A binder at this site on the oxaloacetate decarboxylase alpha chain faces a mixed chemical problem. Strands, loops and helices place greasy side chains beside charged and polar groups, and any polar group that loses its water needs a new partner. Our binder is an antibody Fv. All structures and binding outcomes here are computed predictions, not measurements.

Target: MSKVKTEILGPVISDFLKYEATPQTRVAVAADTGTKAGKFVEYPLRGKKLLALTDEADGKVVVQPLNCIIDLSKVADADVKAATTGKTLDALKKEGDAYGIVYQGTPIA

Starting design: VH: QVQLQQPGSELVRPGASVKLSCKASGYTDTGYFVHWVKQRPGQGLEWIGNILTGKGFTNYNEKFKRKATLTVDTSSNTAYMELSSLTSEDSAVYFCTVGTMEYWGQGTSVTVSS VL: DVVMTQTPLSLPVSLGDQASISCRSSQSLLFLDGVRYLHWYLQKPGQSPKLLIYKASNRESGVPDRFSGSGSGTDFTLKISRVEAEDLGVYFCSQSLYLPFTFGGGTKLEIK

Predicted starting complex, target first:
């Protein structure tokens, strides 16, 4: 390893991830170049979308797929609705129930 | 501000169970973690486990998995820990603490006495 | 489980002295996000623990600036620049990176 990558200067994870059982369950997943924190990305292991906690770097963003509390107050309402086939905040919340993901806060209209 | 109310003490007999309460106030959020911590005299602090309110998901320290059962009543903002099959080793102060463990209750002193 | 080892077990001081308390973890608490998941608490007699320092070096709201925390991935230090009577009690370090969460055995700060 020739040097540490320090180029990701996107929103602080705490803007979106308020609590988690442990950081050890965070996962780096593939994301399109330029994807910003606060956008939903595919989580292939589950076939569902999860919120990117970081800006994209080297083709990846970080998500927390388990036992966490996600604040949606800096997330666009349209992105919340597009994140599930049910196209509602309630559908997103229901998806999180099986994995201990609690969504809170009011998305940006 | 967040406040956590716990009963001061419980006197119980060996082999019985006890259900400890932790009533939170000052929350507006739909979910938060409630943690339980044991402290025996002359010993340090032991994390028992936590529970995510609203969803009821739990993480247990394996040492306590067959001793403690964590539940929550979201309508009253009260978390519970039931301790079963009590022995003298269970005599301790039991704290609840919330979030990232920044707000603590005053603790419940459990005494197991024959 | 991550073992948290504190030294010393007892630290006698005079008021106004500097105090230094060490905590060593059996695994690195520096995670890939650059955060050290190590916290310090003070417990006064008959009271619950109070958070002093979170994530190795951040003072909790209301904690005087005479308290400071530092550390590497496995070796952490809490310093009190000028000990006051209200600082006496038992100090615990804790880690929140690995489940189960674990605490150090405590360091009693007491008057000589």
């Amino acid at each position: 390893m020739s040097k540490v990558k320090t180029e990701i200067l996107g929103p602080v994870i705490s803007d979106f991830l308020k609590y988690e059982a442990t950081p050890q369950t965070r996962v780096a997943v593939a994301a399109d170049t330029g994807t910003k924190a606060g956008k939903f990305v595919e989580y292939p292991l589950r076939g569902k979308k999860l919120l990117a906690l970081t800006d994209e770097a080297d083709g990846k963003v970080v998500v927390q797929p388990l036992n966490c509390i996600i604040d949606l107050s800096k997330v666009a309402d349209a992105d919340v609705k597009a994140a599930t086939t049910g196209k509602t905040l309630d559908a997103l919340k229901k998806e999180g129930d099986a994995y201990g993901i609690v969504y809170q806060g009011t998305p940006i209209a | 501000q967040v406040q956590l109310q716990q009963p001061g003490s419980e006197l119980v007999r060996p082999g019985a169970s006890v259900k400890l309460s932790c009533k939170a106030s000052g929350y507006t959020d739909t979910g938060y973690f409630v943690h339980w911590v044991k402290q025996r005299p002359g010993q340090g602090l032991e994390w028992i486990g936590n529970i995510l309110t609203g969803k009821g998901f739990t993480n247990y320290n394996e040492k306590f998995k067959r001793k403690a059962t964590l539940t929550v009543d979201t309508s009253s903002n009260t978390a519970y820990m039931e301790l079963s099959s009590l022995t003298s080793e269970d005599s301790a102060v039991y704290f609840c603490t919330v979030g990232t463990m920044e707000y603590w209750g005053q603790g419940t002193s459990v005494t197991v006495s024959s | 489980d991550v073992v948290m080892t504190q030294t010393p077990l007892s630290l006698p001081v005079s008021l106004g002295d500097q105090a230094s308390i060490s905590c060593r973890s059996s695994q690195s608490l520096l995670f890939l996000d650059g955060v050290r998941y190590l916290h310090w608490y003070l417990q006064k007699p008959g009271q619950s623990p109070k958070l002093l320092i979170y994530k190795a070096s951040n003072r909790e709201s209301g904690v005087p600036d005479r308290f400071s925390g530092s550390g590497s991935g496995t070796d952490f230090t809490l310093k009190i620049s000028r000990v006051e009577a209200e600082d006496l009690g038992v100090y615990f370090c804790s880690q929140s990176l690995y489940l189960p969460f674990t605490f150090g055995g405590g360091t009693k700060l007491e008057i000589k």

Numbering is sequential along each chain, not by an antibody scheme. At the start, the heavy chain covers the target's Y19 to A21, N67, I69 and parts of D97 to Q104, while the light chain meets the target's T22 to Q24 and R26. Each step mutates the best design so far, called the incumbent.

## Step 1: heavy-chain L52Y

Carrying heavy-chain L52Y, the Fv is predicted to be a weaker binder than the incumbent. This CDR-H2 leucine rests against the target's I69, G100 and V102. The tyrosine variant has no reliable pose, so we can only infer that a large, polar-tipped ring fits this aliphatic patch poorly. Leucine stays.

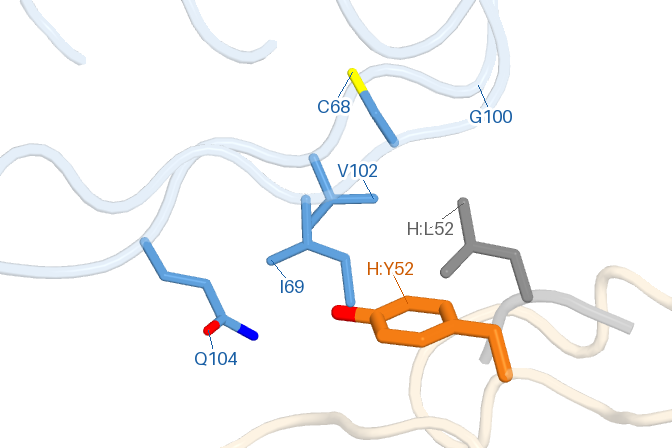
Heavy-chain L52Y, with the old side chain in gray, the new in orange, and target residues including I69, G100 and V102 in blue. Only one of the repeated predictions is pictured each time, with dashes for its possible hydrogen bonds; the text goes by what most predictions agree on, which may be fewer bonds.

## Step 2: heavy-chain Y32G/light-chain L97W

It seems that heavy-chain Y32G/light-chain L97W is unfavorable to predicted binding. The CDR-H1 tyrosine only grazes the target's I69, whereas the CDR-L3 leucine lies against its P23 and Q24 and makes a backbone hydrogen bond to T22. The variant cannot be placed with confidence, and neither mutation can be blamed alone. Both are dropped.

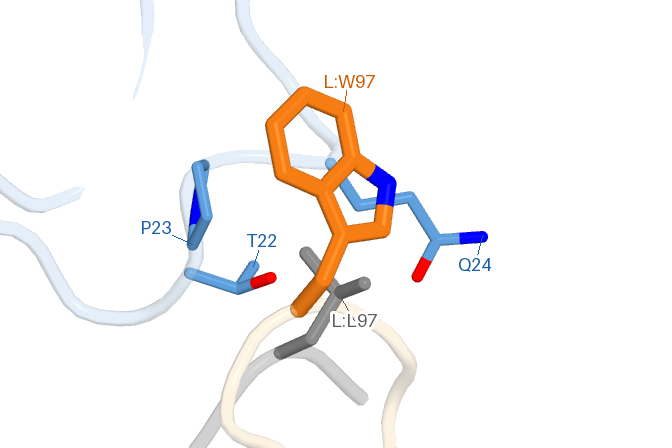
Light-chain L97W beside the target's T22, P23 and Q24.

## Step 3: heavy-chain K55N

The heavy-chain K55N variant is expected to bind far more avidly than the incumbent. In CDR-H2, lysine contacts the target's D97 and V102, forming a salt bridge with D97. Asparagine sits against D97 and G100 and hydrogen-bonds to the backbone of the target's I101. Elsewhere, light-chain Y37 loses its hydrogen bond to the target's R26.

A short amide fastened to the backbone plausibly gives more than a flexible lysine, whose charge interacts well with water anyway. K55N is carried forward.

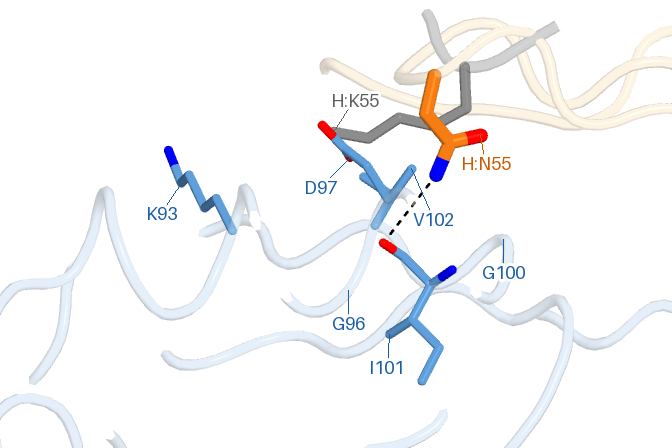
Heavy-chain K55N with the target's D97, G100, I101 and V102.

## Step 4: heavy-chain T100Y

Checked in silico, heavy-chain T100Y looks like a wash. At this CDR-H3 position, threonine and tyrosine both lean on the target's Y19, and the larger ring finds no additional partner. The incumbent keeps threonine.

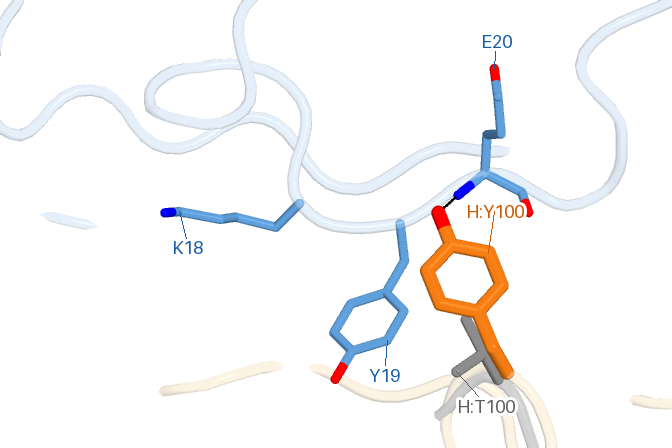
Heavy-chain T100Y near the target's K18, Y19 and E20.

## Step 5: heavy-chain F57W/light-chain Y37L

The heavy-chain F57W/light-chain Y37L mutant is expected to bind far less avidly than the incumbent. The CDR-H2 phenylalanine now covers the target's N67, Y99 and G100, and the CDR-L1 tyrosine meets its P23. No dependable pose emerges for the mutant. An oversized indole or the loss of a ring against proline could be responsible, and neither mutation is kept.

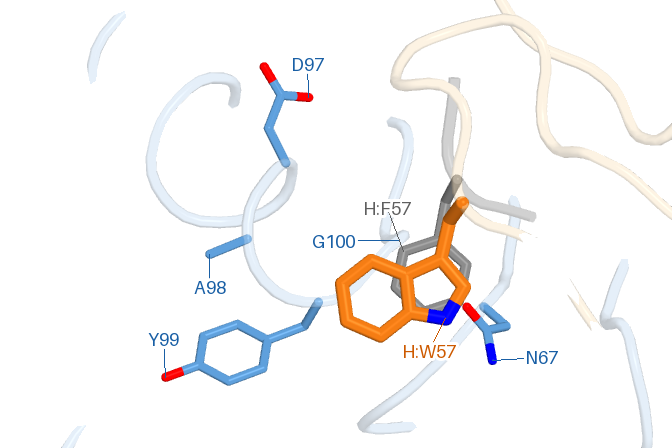
Heavy-chain F57W with the target's N67, Y99 and G100.

## Step 6: light-chain S96T

In the light-chain S96T variant, modelled binding is about as strong as in the incumbent. This CDR-L3 serine only brushes the target's A21 and P23, and threonine adds an equally faint contact with T22. The extra methyl group apparently buries too little to matter, so serine remains.

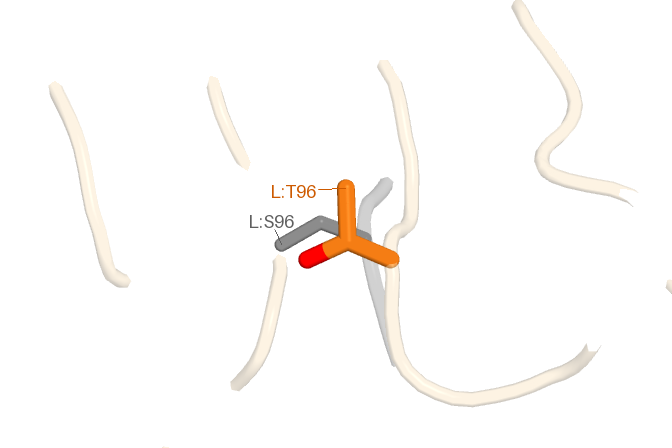
Light-chain S96T, with no target residue close enough to be drawn.

## Step 7: heavy-chain G31A/T100Y

Carrying heavy-chain G31A/T100Y, the Fv is predicted to be a stronger binder than the incumbent. In CDR-H1, glycine hardly reaches the target's I69, V102 and Q104, but alanine settles against V102. The new tyrosine keeps the contact with the target's Y19 and hydrogen-bonds to the backbone of E20.

T100Y alone is neutral in step 4, which suggests that alanine matters, either by itself or together with tyrosine. A methyl group is certainly a suitable partner for valine. Both mutations are carried forward.

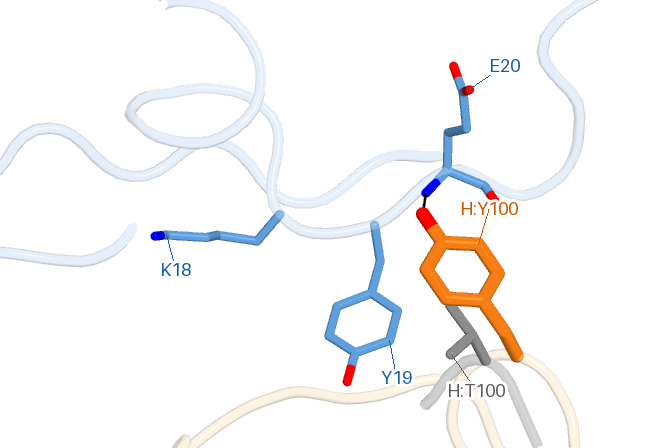
Heavy-chain T100Y beside the target's K18, Y19 and E20.

## Step 8: heavy-chain F33M/N55K

Placed in the incumbent, heavy-chain F33M/N55K seems highly unfavorable to computed binding. The CDR-H1 phenylalanine spans the target's Y19, E20, A21 and N67, while methionine merely skims E20 and A21. Lysine regains the salt bridge to the target's D97 but gives up the G100 contact and the I101 hydrogen bond.

Undoing step 3 probably costs something, and so may losing the broad ring, but their shares cannot be separated. The incumbent stands.

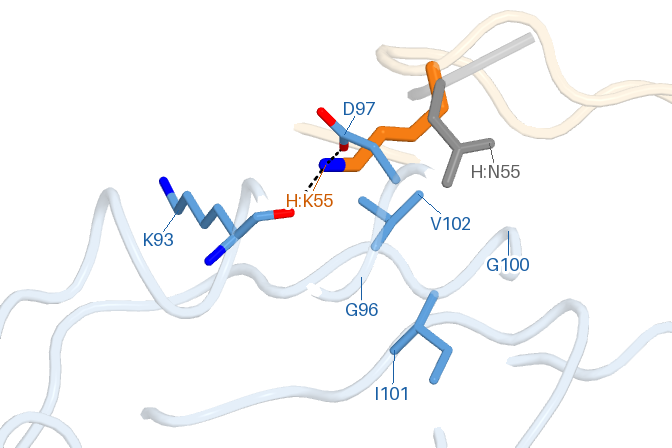
Heavy-chain N55K with the target's D97, G100, I101 and V102.

## Step 9: light-chain F31N/D33V

The light-chain F31N/D33V variant is predicted to bind much less avidly than the incumbent. In CDR-L1, phenylalanine lies across the target's P23, Q24 and R26, and aspartate pairs with the charge of R26. Asparagine scarcely reaches R26, and valine makes no lasting contact.

Heavy-chain N55 also leaves the target's G100, and light-chain Y98 loses a hydrogen bond to the target's Q24. A new one from heavy-chain T30 to the target's Q104 apparently cannot offset removing both a ring and a charge. The pair is discarded.

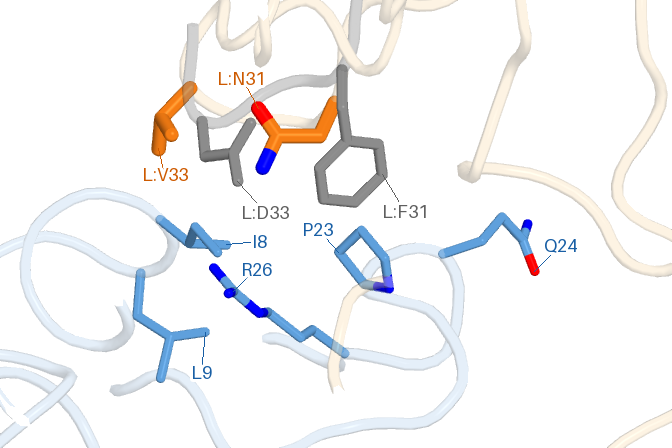
Light-chain F31N/D33V near the target's L9, P23, Q24 and R26.

## Step 10: heavy-chain F57N

In silico, heavy-chain F57N looks like a major downgrade. Phenylalanine touches the target's N67, Y99 and G100, but asparagine retains only G100. Nearby, heavy-chain N55 loses its packing against the target's D97 and G100 and its hydrogen bond to I101. We can infer that the ring both covers surface and helps hold its neighbor in position. Phenylalanine stays.

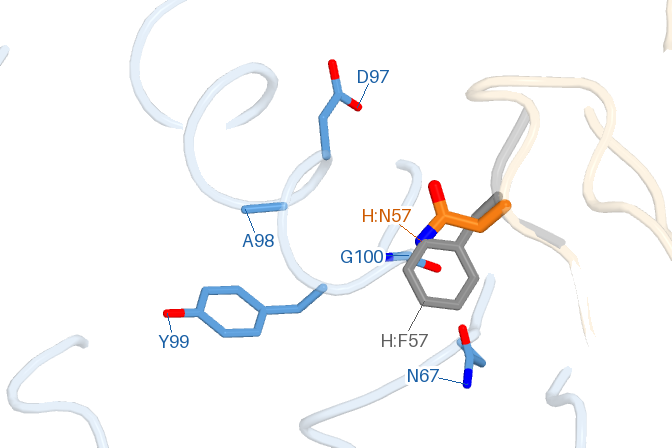
Heavy-chain F57N with the target's N67, D97, Y99 and G100.

## Step 11: heavy-chain G99N

The heavy-chain G99N mutant should, by prediction, bind more avidly than the incumbent. Glycine in CDR-H3 barely reaches the target's Y19, whereas asparagine packs against it and hydrogen-bonds to it. An amide suits a tyrosine partner, which offers both a flat surface and polar atoms.

Farther away, the backbone of heavy-chain A31 gains a hydrogen bond to the target's Q104, and light-chain L32 pairs backbone to backbone with the target's L9. The fuller contact with Y19 is the simplest explanation, though a small settling of the whole interface may contribute. G99N is carried forward.

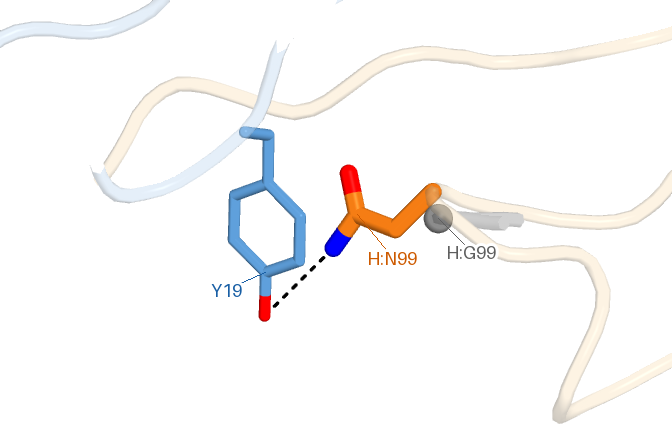
Heavy-chain G99N beside the target's Y19.

## Step 12: light-chain S96N/L97P

In the light-chain S96N/L97P variant, predicted binding is weaker than in the incumbent. Position 96 remains marginal, brushing the target's A21 but no longer P23. Proline preserves the backbone hydrogen bond to the target's T22 and the P23 contact, but loses Q24.

Three other residues lose hydrogen bonds to the target: heavy-chain Y100 to the K18 backbone, light-chain L32 to L9, and light-chain Y98 to Q24. This step alone cannot divide the cost between the mutations, and both are dropped.

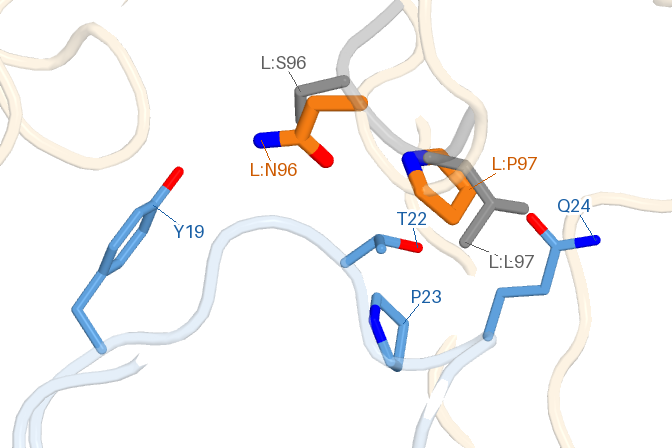
Light-chain S96N/L97P with the target's Y19, T22, P23 and Q24.

## Step 13: heavy-chain N55K/F57S

Carrying heavy-chain N55K/F57S, the Fv is expected to be a far weaker binder than the incumbent. Lysine again trades the hydrogen bond to the target's I101 for a salt bridge with D97. Serine hydrogen-bonds to the target's N67 but lacks the ring's packing on N67, Y99 and G100.

Heavy-chain N59 loses its own hydrogen bond to N67, and light-chain L32 its bond to the target's L9. The new polar contacts seem a poor exchange for close fit, and the incumbent stands.

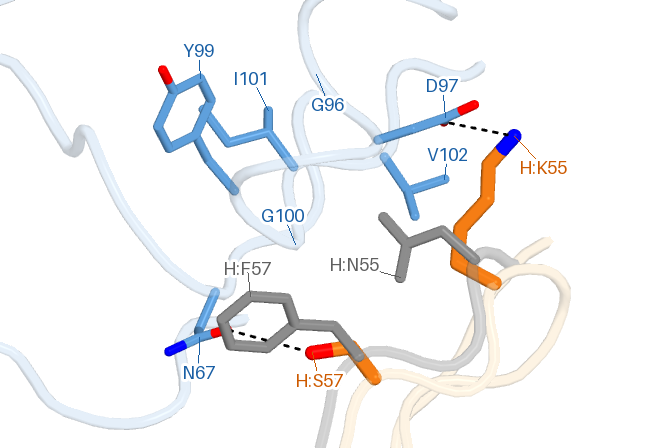
Heavy-chain N55K/F57S near the target's N67, D97, Y99, G100 and I101.

## Step 14: light-chain L32K

It seems that light-chain L32K is inconsequential for modelled binding. This CDR-L1 leucine rests on the target's L9 and shares a backbone hydrogen bond with it, while lysine has no persistent partner. The L9 contact therefore appears dispensable, and is unlikely to explain the gain in step 11. Leucine is retained.

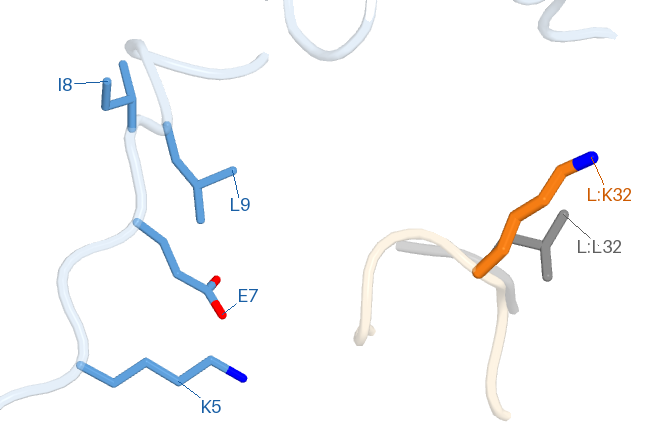
Light-chain L32K with the target's K5, E7, I8 and L9.

## Step 15: light-chain L97P

The light-chain L97P variant is predicted to bind less avidly than the incumbent, so proline appears costly even without S96N. It again keeps the target's T22 and P23 but loses Q24. The hydrogen bonds from light-chain L32 and Y98 to the target's L9 and Q24 also disappear. Proline's shorter reach or its constraint on the loop may be the cause. Leucine stays.

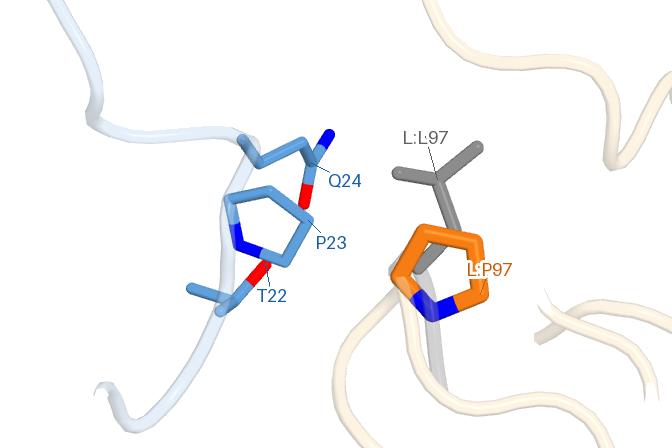
Light-chain L97P beside the target's T22, P23 and Q24.

## Step 16: heavy-chain F33L/G54I

Checked computationally, heavy-chain F33L/G54I looks like a large downgrade. The phenylalanine contacts the target's Y19, E20, A21, N67 and I69, and the CDR-H2 glycine just grazes its V102. Without a trustworthy pose for the variant, contacts cannot explain the result. Leucine may cover too little, or branched isoleucine may distort the loop. Neither is kept.

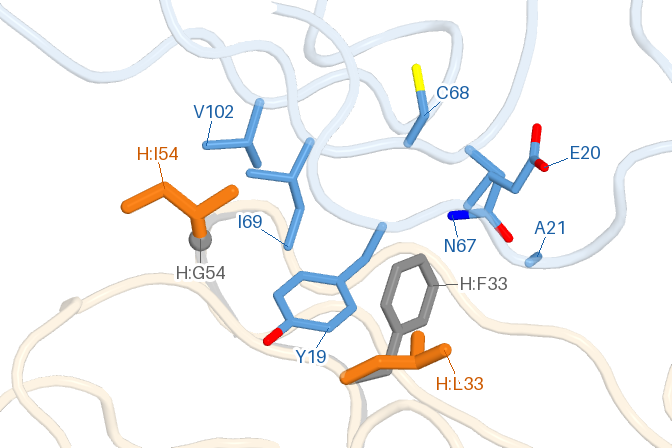
Heavy-chain F33L/G54I laid onto the earlier design's pose, with the target's Y19, E20, A21, N67, I69 and V102.

## Step 17: light-chain Y98S

The light-chain Y98S mutant is expected to bind much as the incumbent does. The CDR-L3 tyrosine packs against the target's Q24 and hydrogen-bonds to it, whereas serine only skims T22 and Q24. Light-chain L32 also loses its hydrogen bond to the target's L9.

Both bonds vanish in step 15 too, so the penalty there more plausibly comes from leucine's lost packing or an altered loop. The incumbent keeps tyrosine.

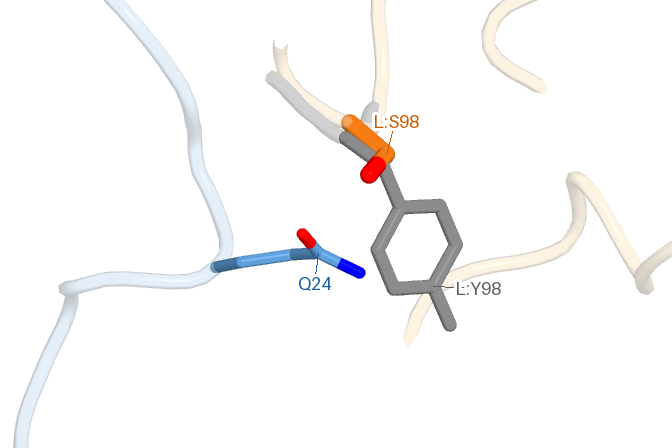
Light-chain Y98S beside the target's Q24.

## What this target wants

The best design carries heavy-chain G31A/K55N/G99N/T100Y with an unchanged light chain. It is predicted to bind far better than the starting design, through a confidently modelled interface.

Final design: VH: QVQLQQPGSELVRPGASVKLSCKASGYTDTAYFVHWVKQRPGQGLEWIGNILTGNGFTNYNEKFKRKATLTVDTSSNTAYMELSSLTSEDSAVYFCTVNYMEYWGQGTSVTVSS VL: DVVMTQTPLSLPVSLGDQASISCRSSQSLLFLDGVRYLHWYLQKPGQSPKLLIYKASNRESGVPDRFSGSGSGTDFTLKISRVEAEDLGVYFCSQSLYLPFTFGGGTKLEIK

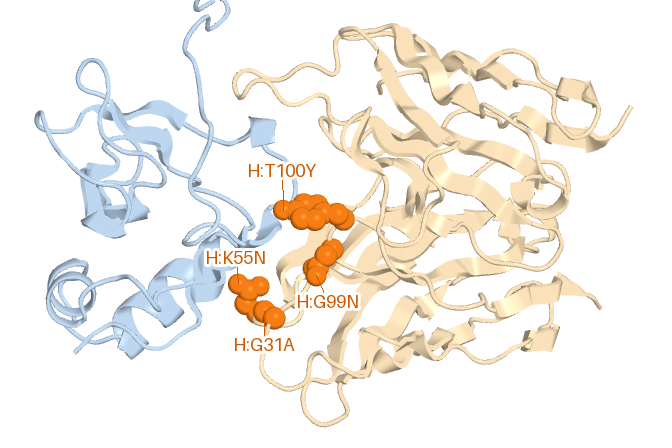
The whole final complex, with the target in pale blue, the binder in pale orange, and side chains that differ from the start as orange spheres.

The predictions favor a closely fitted CDR-H2. The clearest preferences are heavy-chain N55, a short amide that reaches the backbone of the target's I101, and heavy-chain F57, a ring over its N67, Y99 and G100. At heavy-chain 52, leucine is preferred to tyrosine against the target's I69 and V102.

Around the target's Y19, they favor a hydrogen-bonding amide at heavy-chain 99 and probably phenylalanine at heavy-chain 33, although that ring is only replaced in double mutants. Heavy-chain A31 and Y100 are favored as a pair, supplying a methyl group for the target's V102 and a hydrogen bond to the backbone beside Y19.

On the light chain, the predictions favor leucine at 97 against the target's P23 and Q24. They also favor keeping the ring at light-chain 31 together with the acid at 33, which pairs with the target's R26. Light-chain L32K, S96T and Y98S make little difference.

The changes to avoid are lysine at heavy-chain 55, a small polar residue at heavy-chain 57 and proline at light-chain 97. Both tryptophan substitutions also fare poorly, though neither is tested alone.